Interviewer: What is the target?

Designer: A cnidarian restricted protein from Clytia hemisphaerica, possibly just one domain of it. The site is a largely hydrophobic surface of helices and strands, bordered by charged residues.

Interviewer: The target's sequence is: MPDYARAIIHFSKSDMAVAISNASTKKEKDYRYAVVGVMTLPALFREDPKHYYGIDNTLTPRISHANPDIFDEQEFFIHLDGITIGKSRDPLTALTLMYSCYYVFNLVYPKELQSSLEFIQRFLVKIGDGSKPSGKLITAIT

The starting design, an 82-residue minibinder, is: NFEDEIDKLLKELEEAKKEVDEKKKKGKGDDSVLDFIKKLFEILKKALEKIKKSGKSSKNEKIKLRKKKNLIKLLRKIAKSQ

Here is the predicted structure of the unmutated complex.
């Protein structure tokens, strides 16, 4: 997961790269990479993280955080139907658990996150179904 | 046969729930991820039982079953890492 986060930072935002470089320990640096990865993954596909991050109005699975400074260690909350259903101190675990809700509850991928969720499915959690990747996903990773 | 695959997965799920319970007994007290995973296991159990009752065994149902098997493996790994 850190390798994906580094690729996303290089593609997306130099400010987040500075925040990661300012981390004082390897543990803190790895945590900041994970946070940036979660927040910026949709941008890789021209999608907006607001569709899975934040507690605004949703029936779809979402993540939020408690501490205003996202680069400080904290708890991440997993939400479904506006209800907090779990939490994790690890942002990648939170992303994986949020994603798992789509399979557990047989939810349809919202089109606003189609490529991001396919990427998580195929490369981060590796739950394949034999289908072809979407053209948007293929273009983004080639 | 397809029903045998479902029964195997239900047994694997019960084993996974026991592993979570044992992990919680040995843990330091922050069980929030393990509690969430156990809730997901209960929901997966109900979904598998529904598929078994339906009697459907099409190619699409076999693909859905394999997805659930892989998800259970993933959740077991996360639980062990806690």
């Amino acid at each position: 997961m850190p390798d994906y986060a580094r690729a996303i930072i290089h593609f997306s935002k130099s400010d987040m790269a500075v925040a990661i470089s300012n981390a004082s320990t390897k543990k803190e640096k790895d945590y900041r990479y994970a946070v940036v990865g979660v927040m910026t993954l949709p941008a890789l596909f021209r999608e907006d993280p607001k569709h899975y991050y934040g507690i605004d109005n949703t029936l779809t699975p979402r993540i939020s955080h408690a501490n205003p400074d996202i680069f400080d260690e904290q708890e991440f909350f997993i939400h479904l139907d506006g209800i907090t259903i779990g939490k994790s101190r690890d942002p990648l675990t939170a992303l994986t658990l949020m994603y798992s809700c789509y399979y557990v509850f047989n939810l349809v991928y919202p089109k606003e996150l189609q490529s991001s969720l396919e990427f998580i499915q195929r490369f981060l959690v590796k739950i394949g179904d034999g289908s072809k990747p979407s053209g948007k996903l293929i273009t983004a990773i080639t | 046969n397809f029903e045998d695959e479902i029964d195997k997965l239900l047994k694997e799920l019960e084993e996974a729930k026991k592993e979570v319970d044992e992990k919680k007994k040995k843990g330091k007290g922050d069980d929030s991820v393990l509690d969430f995973i156990k809730k997901l296991f209960e929901i997966l159990k109900k979904a598998l039982e529904k598929i078994k009752k339906s009697g459907k065994s099409s190619k699409n149902e076999k693909i859905k079953l394999r997805k659930k098997k892989n998800l259970i493996k993933l959740l077991r790994k996360i639980a062990k890492s806690q």

How do they meet?

Designer: The binder's second helix lies against target residues including Ile85, Leu97 and Val104, and its third against Thr96, Ser100 and Tyr103. All structures and outcomes here are computed, with binding judged by scoring predicted complexes rather than by measurement.

Interviewer: What does binder Ser32 to Gln do?

Designer: It is inferior to the start by the score. Ser32, in the second helix, rests on target Lys87 and hydrogen bonds to its backbone. The longer glutamine may fit poorly there, but the variant has no reliable pose to inspect.

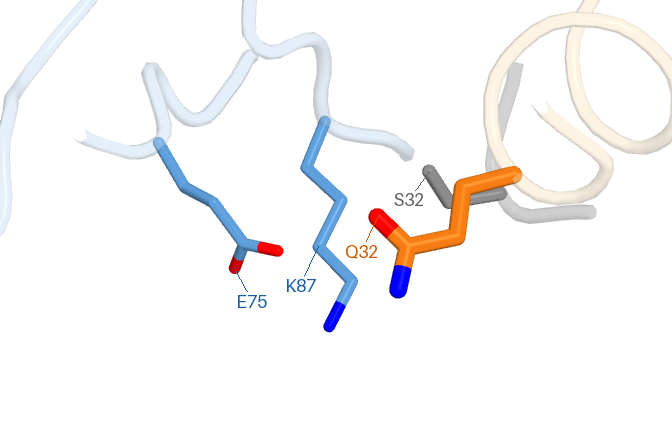
Ser32 to Gln near target Glu75 and Lys87, with the old side chain gray, the new one orange and target residues blue. Each close-up shows one of several predicted models, with close polar atoms joined by dashes; some don't hold up in repeat predictions, and the text doesn't count them.

Interviewer: And Ser32 to Asp?

Designer: That is expected to be a stronger binder, and becomes the best design so far. Aspartate still touches target Lys87, but loses the hydrogen bond and sits near the like charge of Glu75. The benefit may lie elsewhere: binder Phe36 gains target Ile78, Leu71 gains Tyr103, and Lys68 hydrogen bonds to Asn106.

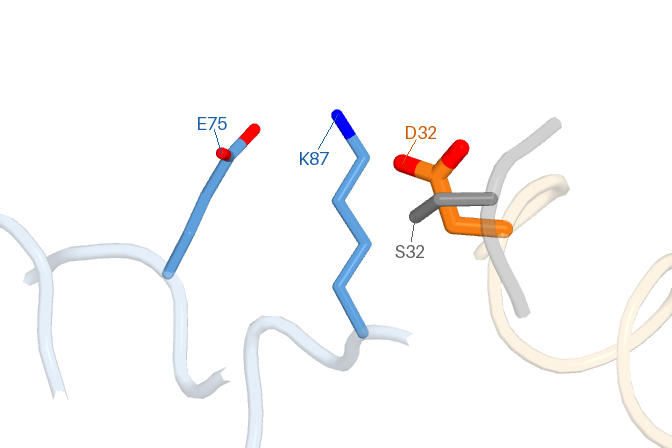
Ser32 to Asp, with target Glu75 and Lys87.

Interviewer: In the third helix, what about Lys67 to Arg?

Designer: The score is about level, so lysine stays. It only grazes target Tyr103, whereas arginine lies against that ring and forms a salt bridge with Asp129. The added contacts bring no evident benefit.

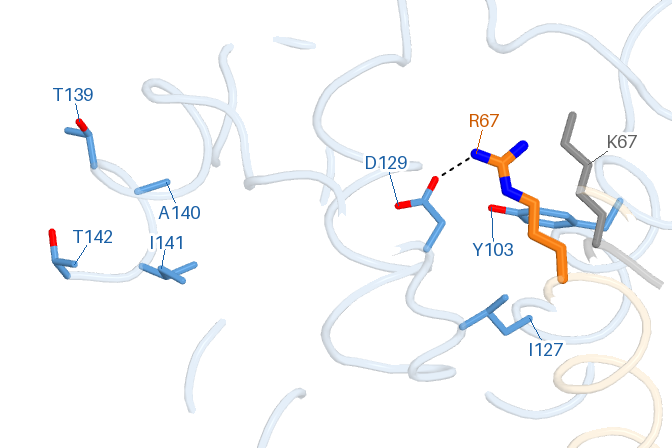
Lys67 to Arg, with target residues including Tyr103, Ile127 and Asp129.

Interviewer: How does Phe36 to Tyr fare?

Designer: It is far inferior by the score. Phe36, in the second helix, sits among target Ile78, Ile85, Gly86 and Leu97. Tyrosine yields no dependable pose, perhaps because its hydroxyl lacks room or a partner in that hydrophobic pocket.

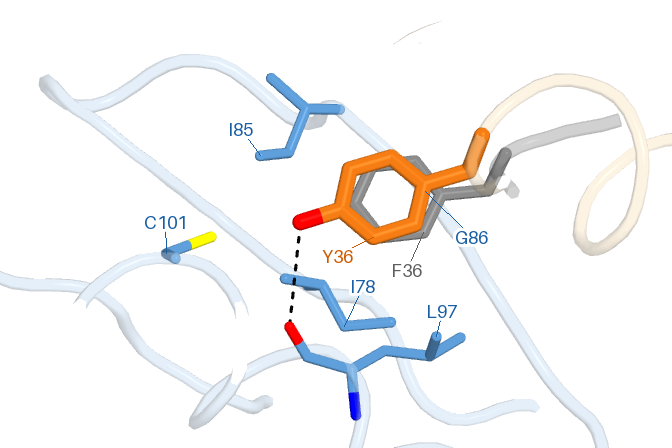
Phe36 to Tyr among target Ile78, Ile85, Gly86 and Leu97.

Interviewer: And Phe36 to Val?

Designer: A weaker binder is expected. Valine keeps target Gly86 and Leu97 but loses both isoleucines, so it is probably too short to fill the pocket. Binder Asp30 also loses a hydrogen bond to the backbone of target Arg89.

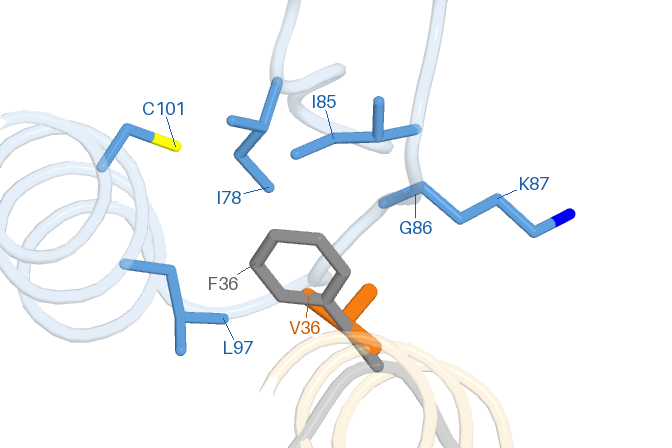
Phe36 to Val among target Ile78, Ile85, Gly86 and Leu97.

Interviewer: What about Ile43 to Val together with Leu44 to Ile?

Designer: The pair is superior by the score, and both are carried forward. Further along the second helix, Val43 keeps the contacts with target Val104 and Phe105, while Ile44 brushes Val104, where leucine had no steady contact. Binder Leu40 gains target Phe105, and Lys68 hydrogen bonds to Tyr103's backbone. The helix may settle more snugly, though neither replacement can be credited alone.

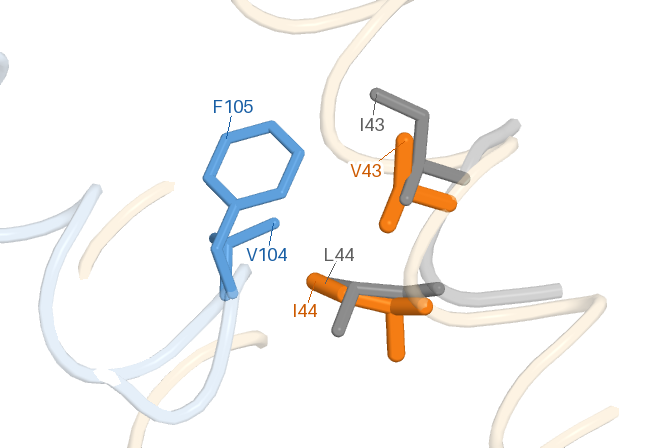
Ile43 to Val and Leu44 to Ile, with target Val104 and Phe105.

Interviewer: And Phe36 to Leu with Leu71 to Pro?

Designer: This variant is expected to bind much more weakly than the best design so far. No convincing pose emerges. Phe36 fills the pocket, and Leu71 covers target Ser100, Tyr103 and Val104. Proline could disrupt the third helix, but the two effects cannot be separated.

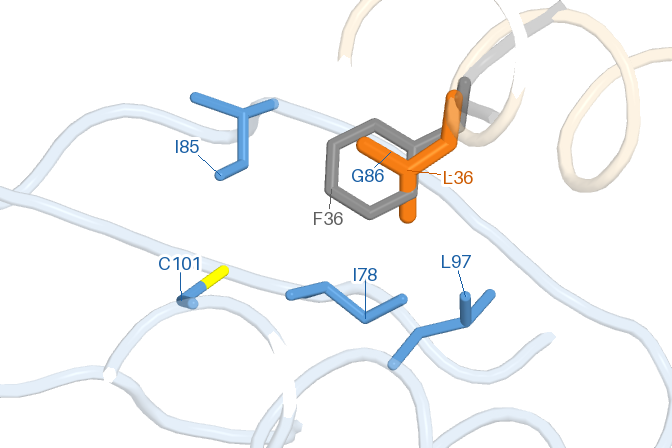
Phe36 to Leu near target Ile78, Ile85 and Leu97, with the variant laid onto the earlier design's pose.

Interviewer: How does Lys67 to Arg do on the current design?

Designer: Here it is inferior by the score. Both side chains lie against target Tyr103, and arginine again adds the salt bridge with Asp129. However, binder Leu40 loses target Phe105, so the bridge may come at the expense of hydrophobic packing.

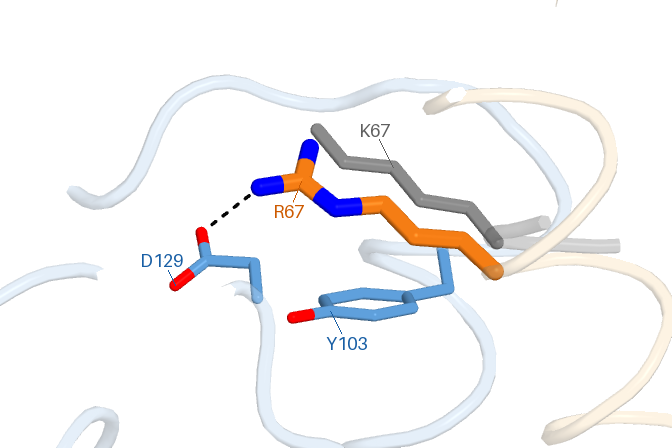
Lys67 to Arg, with target Tyr103 and Asp129.

Interviewer: What about Gly29 to Asn, in the loop before the second helix?

Designer: Expect a weaker binder. Neither residue touches the target steadily, but neighbouring Asp30 loses its hydrogen bond to target Arg89's backbone. Glycine's flexibility may help the loop position that aspartate.

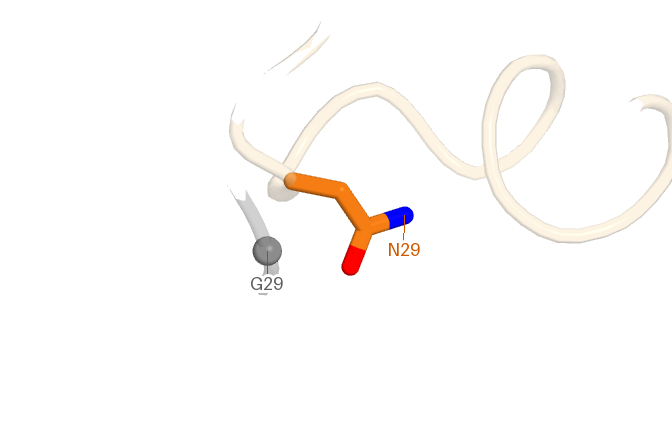
Gly29 to Asn, with no target residue close enough to draw.

Interviewer: And Phe36 to Tyr with Gln82 to Asn?

Designer: By the score it is far inferior. Its pose is uncertain. Gln82, the binder's last residue, only skims target Thr93. Tyrosine in the pocket already fared badly alone, so it is the likelier cause.

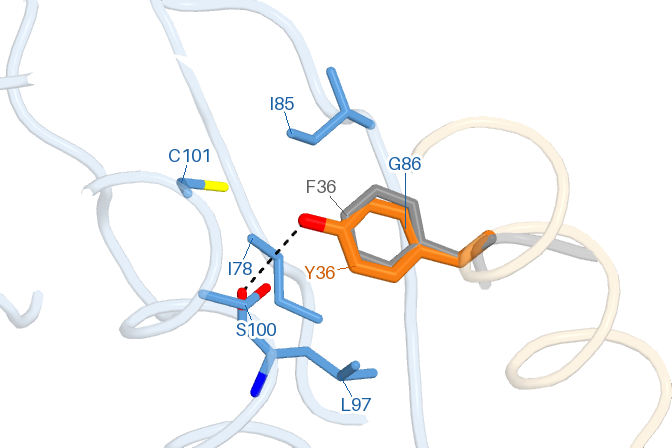
Phe36 to Tyr among target Ile78, Ile85, Gly86 and Leu97.

Interviewer: What does Asp30 to Gly do?

Designer: It is expected to make a much weaker binder. This loop aspartate lies against target Arg89, forming a salt bridge as well as the backbone hydrogen bond. Glycine has no side chain to offer, and no trustworthy pose remains, suggesting that Asp30 anchors this edge.

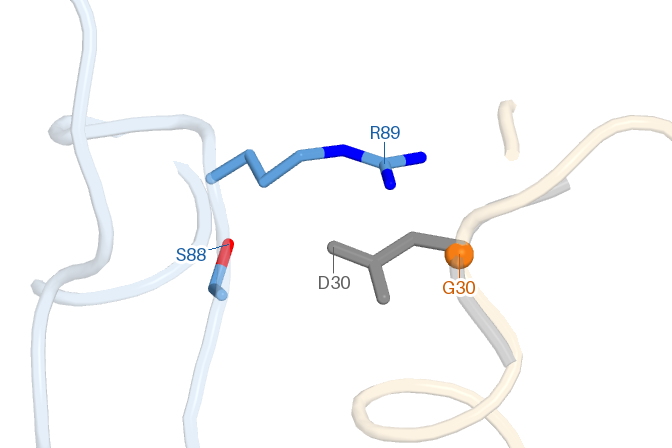
Asp30 to Gly near target Ser88 and Arg89, with the variant laid onto the earlier design's pose.

Interviewer: How about Val43 to Leu with Arg66 to Lys?

Designer: The combination is far inferior by the score. Leu43 still meets target Val104 and Phe105, but binder Leu40 loses Phe105. In the third helix, Lys66 gives up arginine's faint contact with target Gly128. Leucine may crowd its neighbour, though these small changes hardly explain so large a drop.

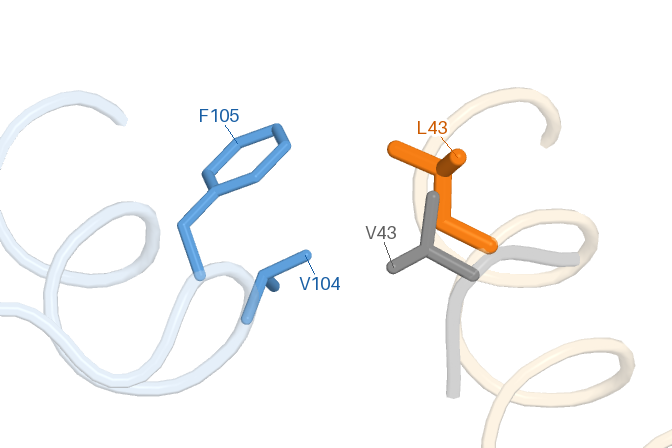
Val43 to Leu, with target Val104 and Phe105.

Interviewer: And Ile44 to Tyr?

Designer: Much weaker binding is expected. Ile44 touches target Val104 only lightly, yet tyrosine leaves the complex without a reliable pose. The bulky ring might obstruct the approach or disturb the binder's own packing.

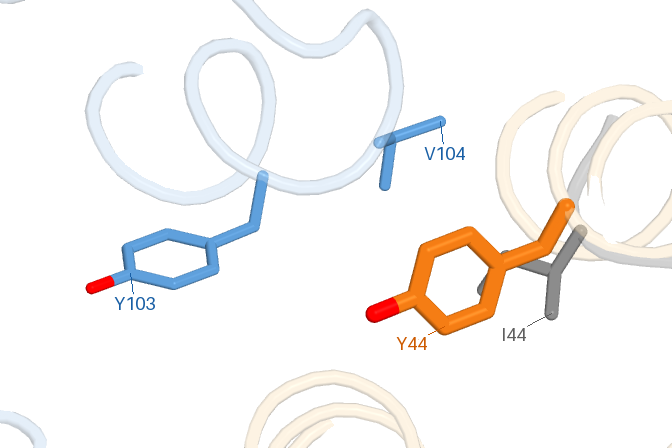
Ile44 to Tyr, with target Tyr103 and Val104.

Interviewer: What about Phe36 to Met with Leu40 to Asn?

Designer: That variant is far inferior by the score. Its pose cannot be trusted. It alters the pocket residue and also puts a polar amide where Leu40 covers target Val104 and Phe105. Burying an amide is generally costly, but this pair alone cannot assign the blame.

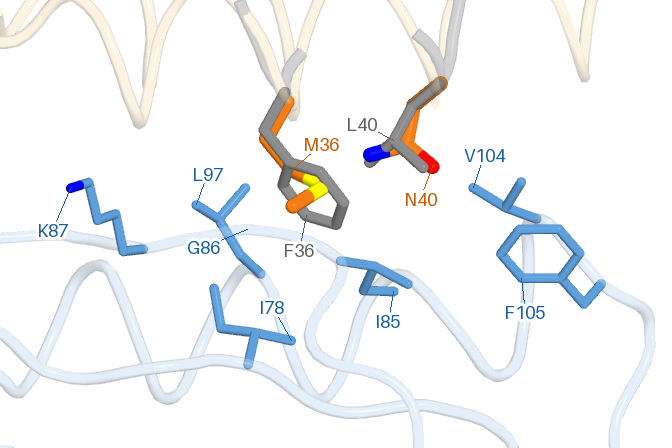
Phe36 to Met and Leu40 to Asn near target Ile85, Leu97, Val104 and Phe105, with the variant laid onto the earlier design's pose.

Interviewer: And Asp30 to Lys with Phe36 to Asn?

Designer: A far weaker binder is expected. The pose is again unresolved. Lysine brings a positive charge to the position that pairs with target Arg89, and asparagine puts a small polar group in the hydrophobic pocket. Either could be enough.

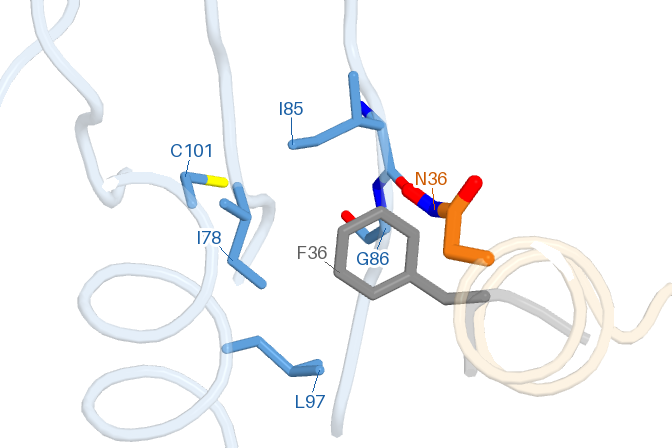
Phe36 to Asn among target Ile78, Ile85, Gly86 and Leu97.

Interviewer: What does Phe36 to Met do by itself?

Designer: It is superior by the score and becomes the best design so far. Methionine keeps the contacts with target Ile78, Ile85, Gly86 and Leu97. Being long, nonpolar and flexible, it may fit them better than a rigid ring. This also points to Leu40 to Asn as the trouble in the earlier pair.

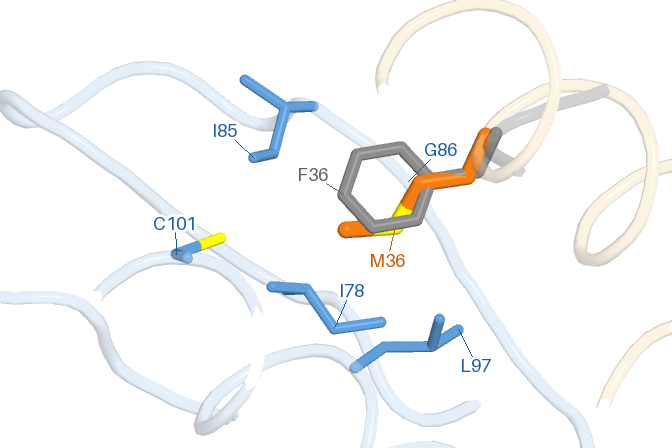
Phe36 to Met among target Ile78, Ile85, Gly86 and Leu97.

Interviewer: In the third helix, how does Asn70 to Ile fare?

Designer: It is expected to bind more weakly. Asparagine rests on target Ile127, while isoleucine merely grazes Leu124 and Val125, and binder Leu40 loses target Phe105. A more hydrophobic side chain apparently does not help if it fits less well.

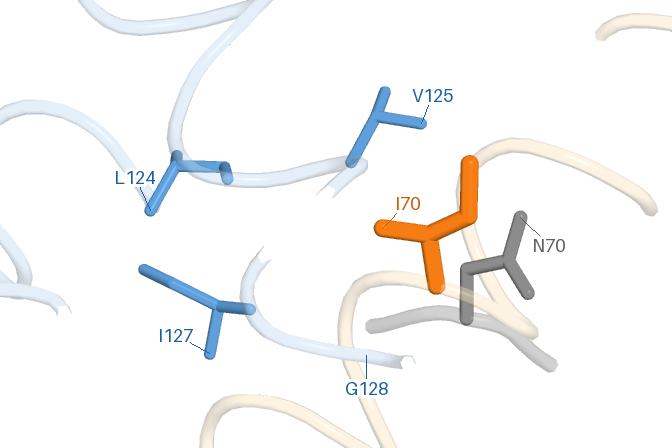
Asn70 to Ile, with target Leu124, Val125, Ile127 and Gly128.

Interviewer: And binder Leu71 to Ile with Ile78 to Met?

Designer: Together they are superior by the score, and both are kept. In the third helix, Ile71 retains target Ser100, Tyr103 and Val104, while Met78 keeps Thr96 and adds Leu97. Methionine's reach is a plausible reason, but no variant isolates it.

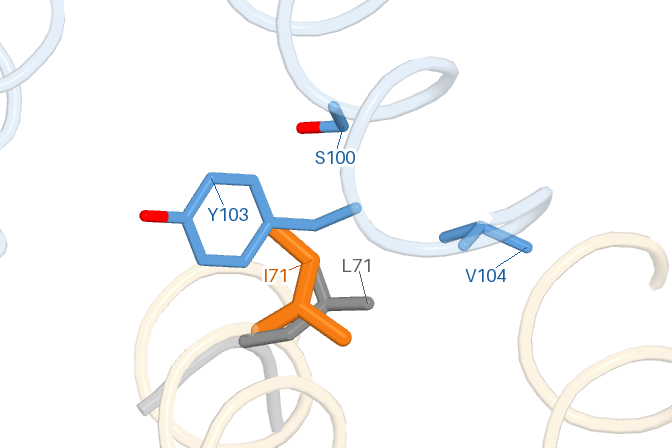
Leu71 to Ile, with target Ser100, Tyr103 and Val104.

Interviewer: Which design is best overall?

Designer: That last variant, which is far superior to the start by the score and has a confidently predicted interface. It carries Ser32 to Asp, Phe36 to Met, Ile43 to Val, Leu44 to Ile, Leu71 to Ile and Ile78 to Met.

Its sequence is: NFEDEIDKLLKELEEAKKEVDEKKKKGKGDDDVLDMIKKLFEVIKKALEKIKKSGKSSKNEKIKLRKKKNIIKLLRKMAKSQ

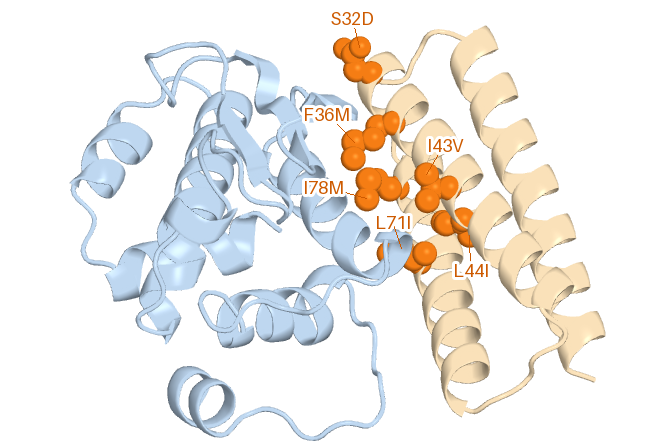
The whole final complex, with the target pale blue, the binder pale orange and side chains that differ from the start as orange spheres.

Interviewer: So what does this target want from a binder?

Designer: The predictions favor a well-fitted hydrophobic core. Binder position 36 needs a long nonpolar side chain, preferably methionine, for the pocket of target Ile78, Ile85 and Leu97. Binder Leu40, Val43 and Ile44 cover the patch at target Val104 and Phe105. From the third helix, Ile71 meets target Ser100, Tyr103 and Val104, while Leu74 and Met78 gather around Thr96.

At the edges, the predictions favor binder Asp30 facing target Arg89, glycine just before it, and aspartate at 32. They also favor keeping Lys67 on target Tyr103 and Asn70 on Ile127, and the best design has Lys68 hydrogen bonding to Tyr103's backbone and Asn106.

They argue against tyrosine or valine at 36, a polar residue at 40, a bulky ring at 44, and probably proline within the third helix. An extra salt bridge from position 67 brings no predicted gain, and variants that part binder Leu40 from target Phe105 are consistently inferior by the score.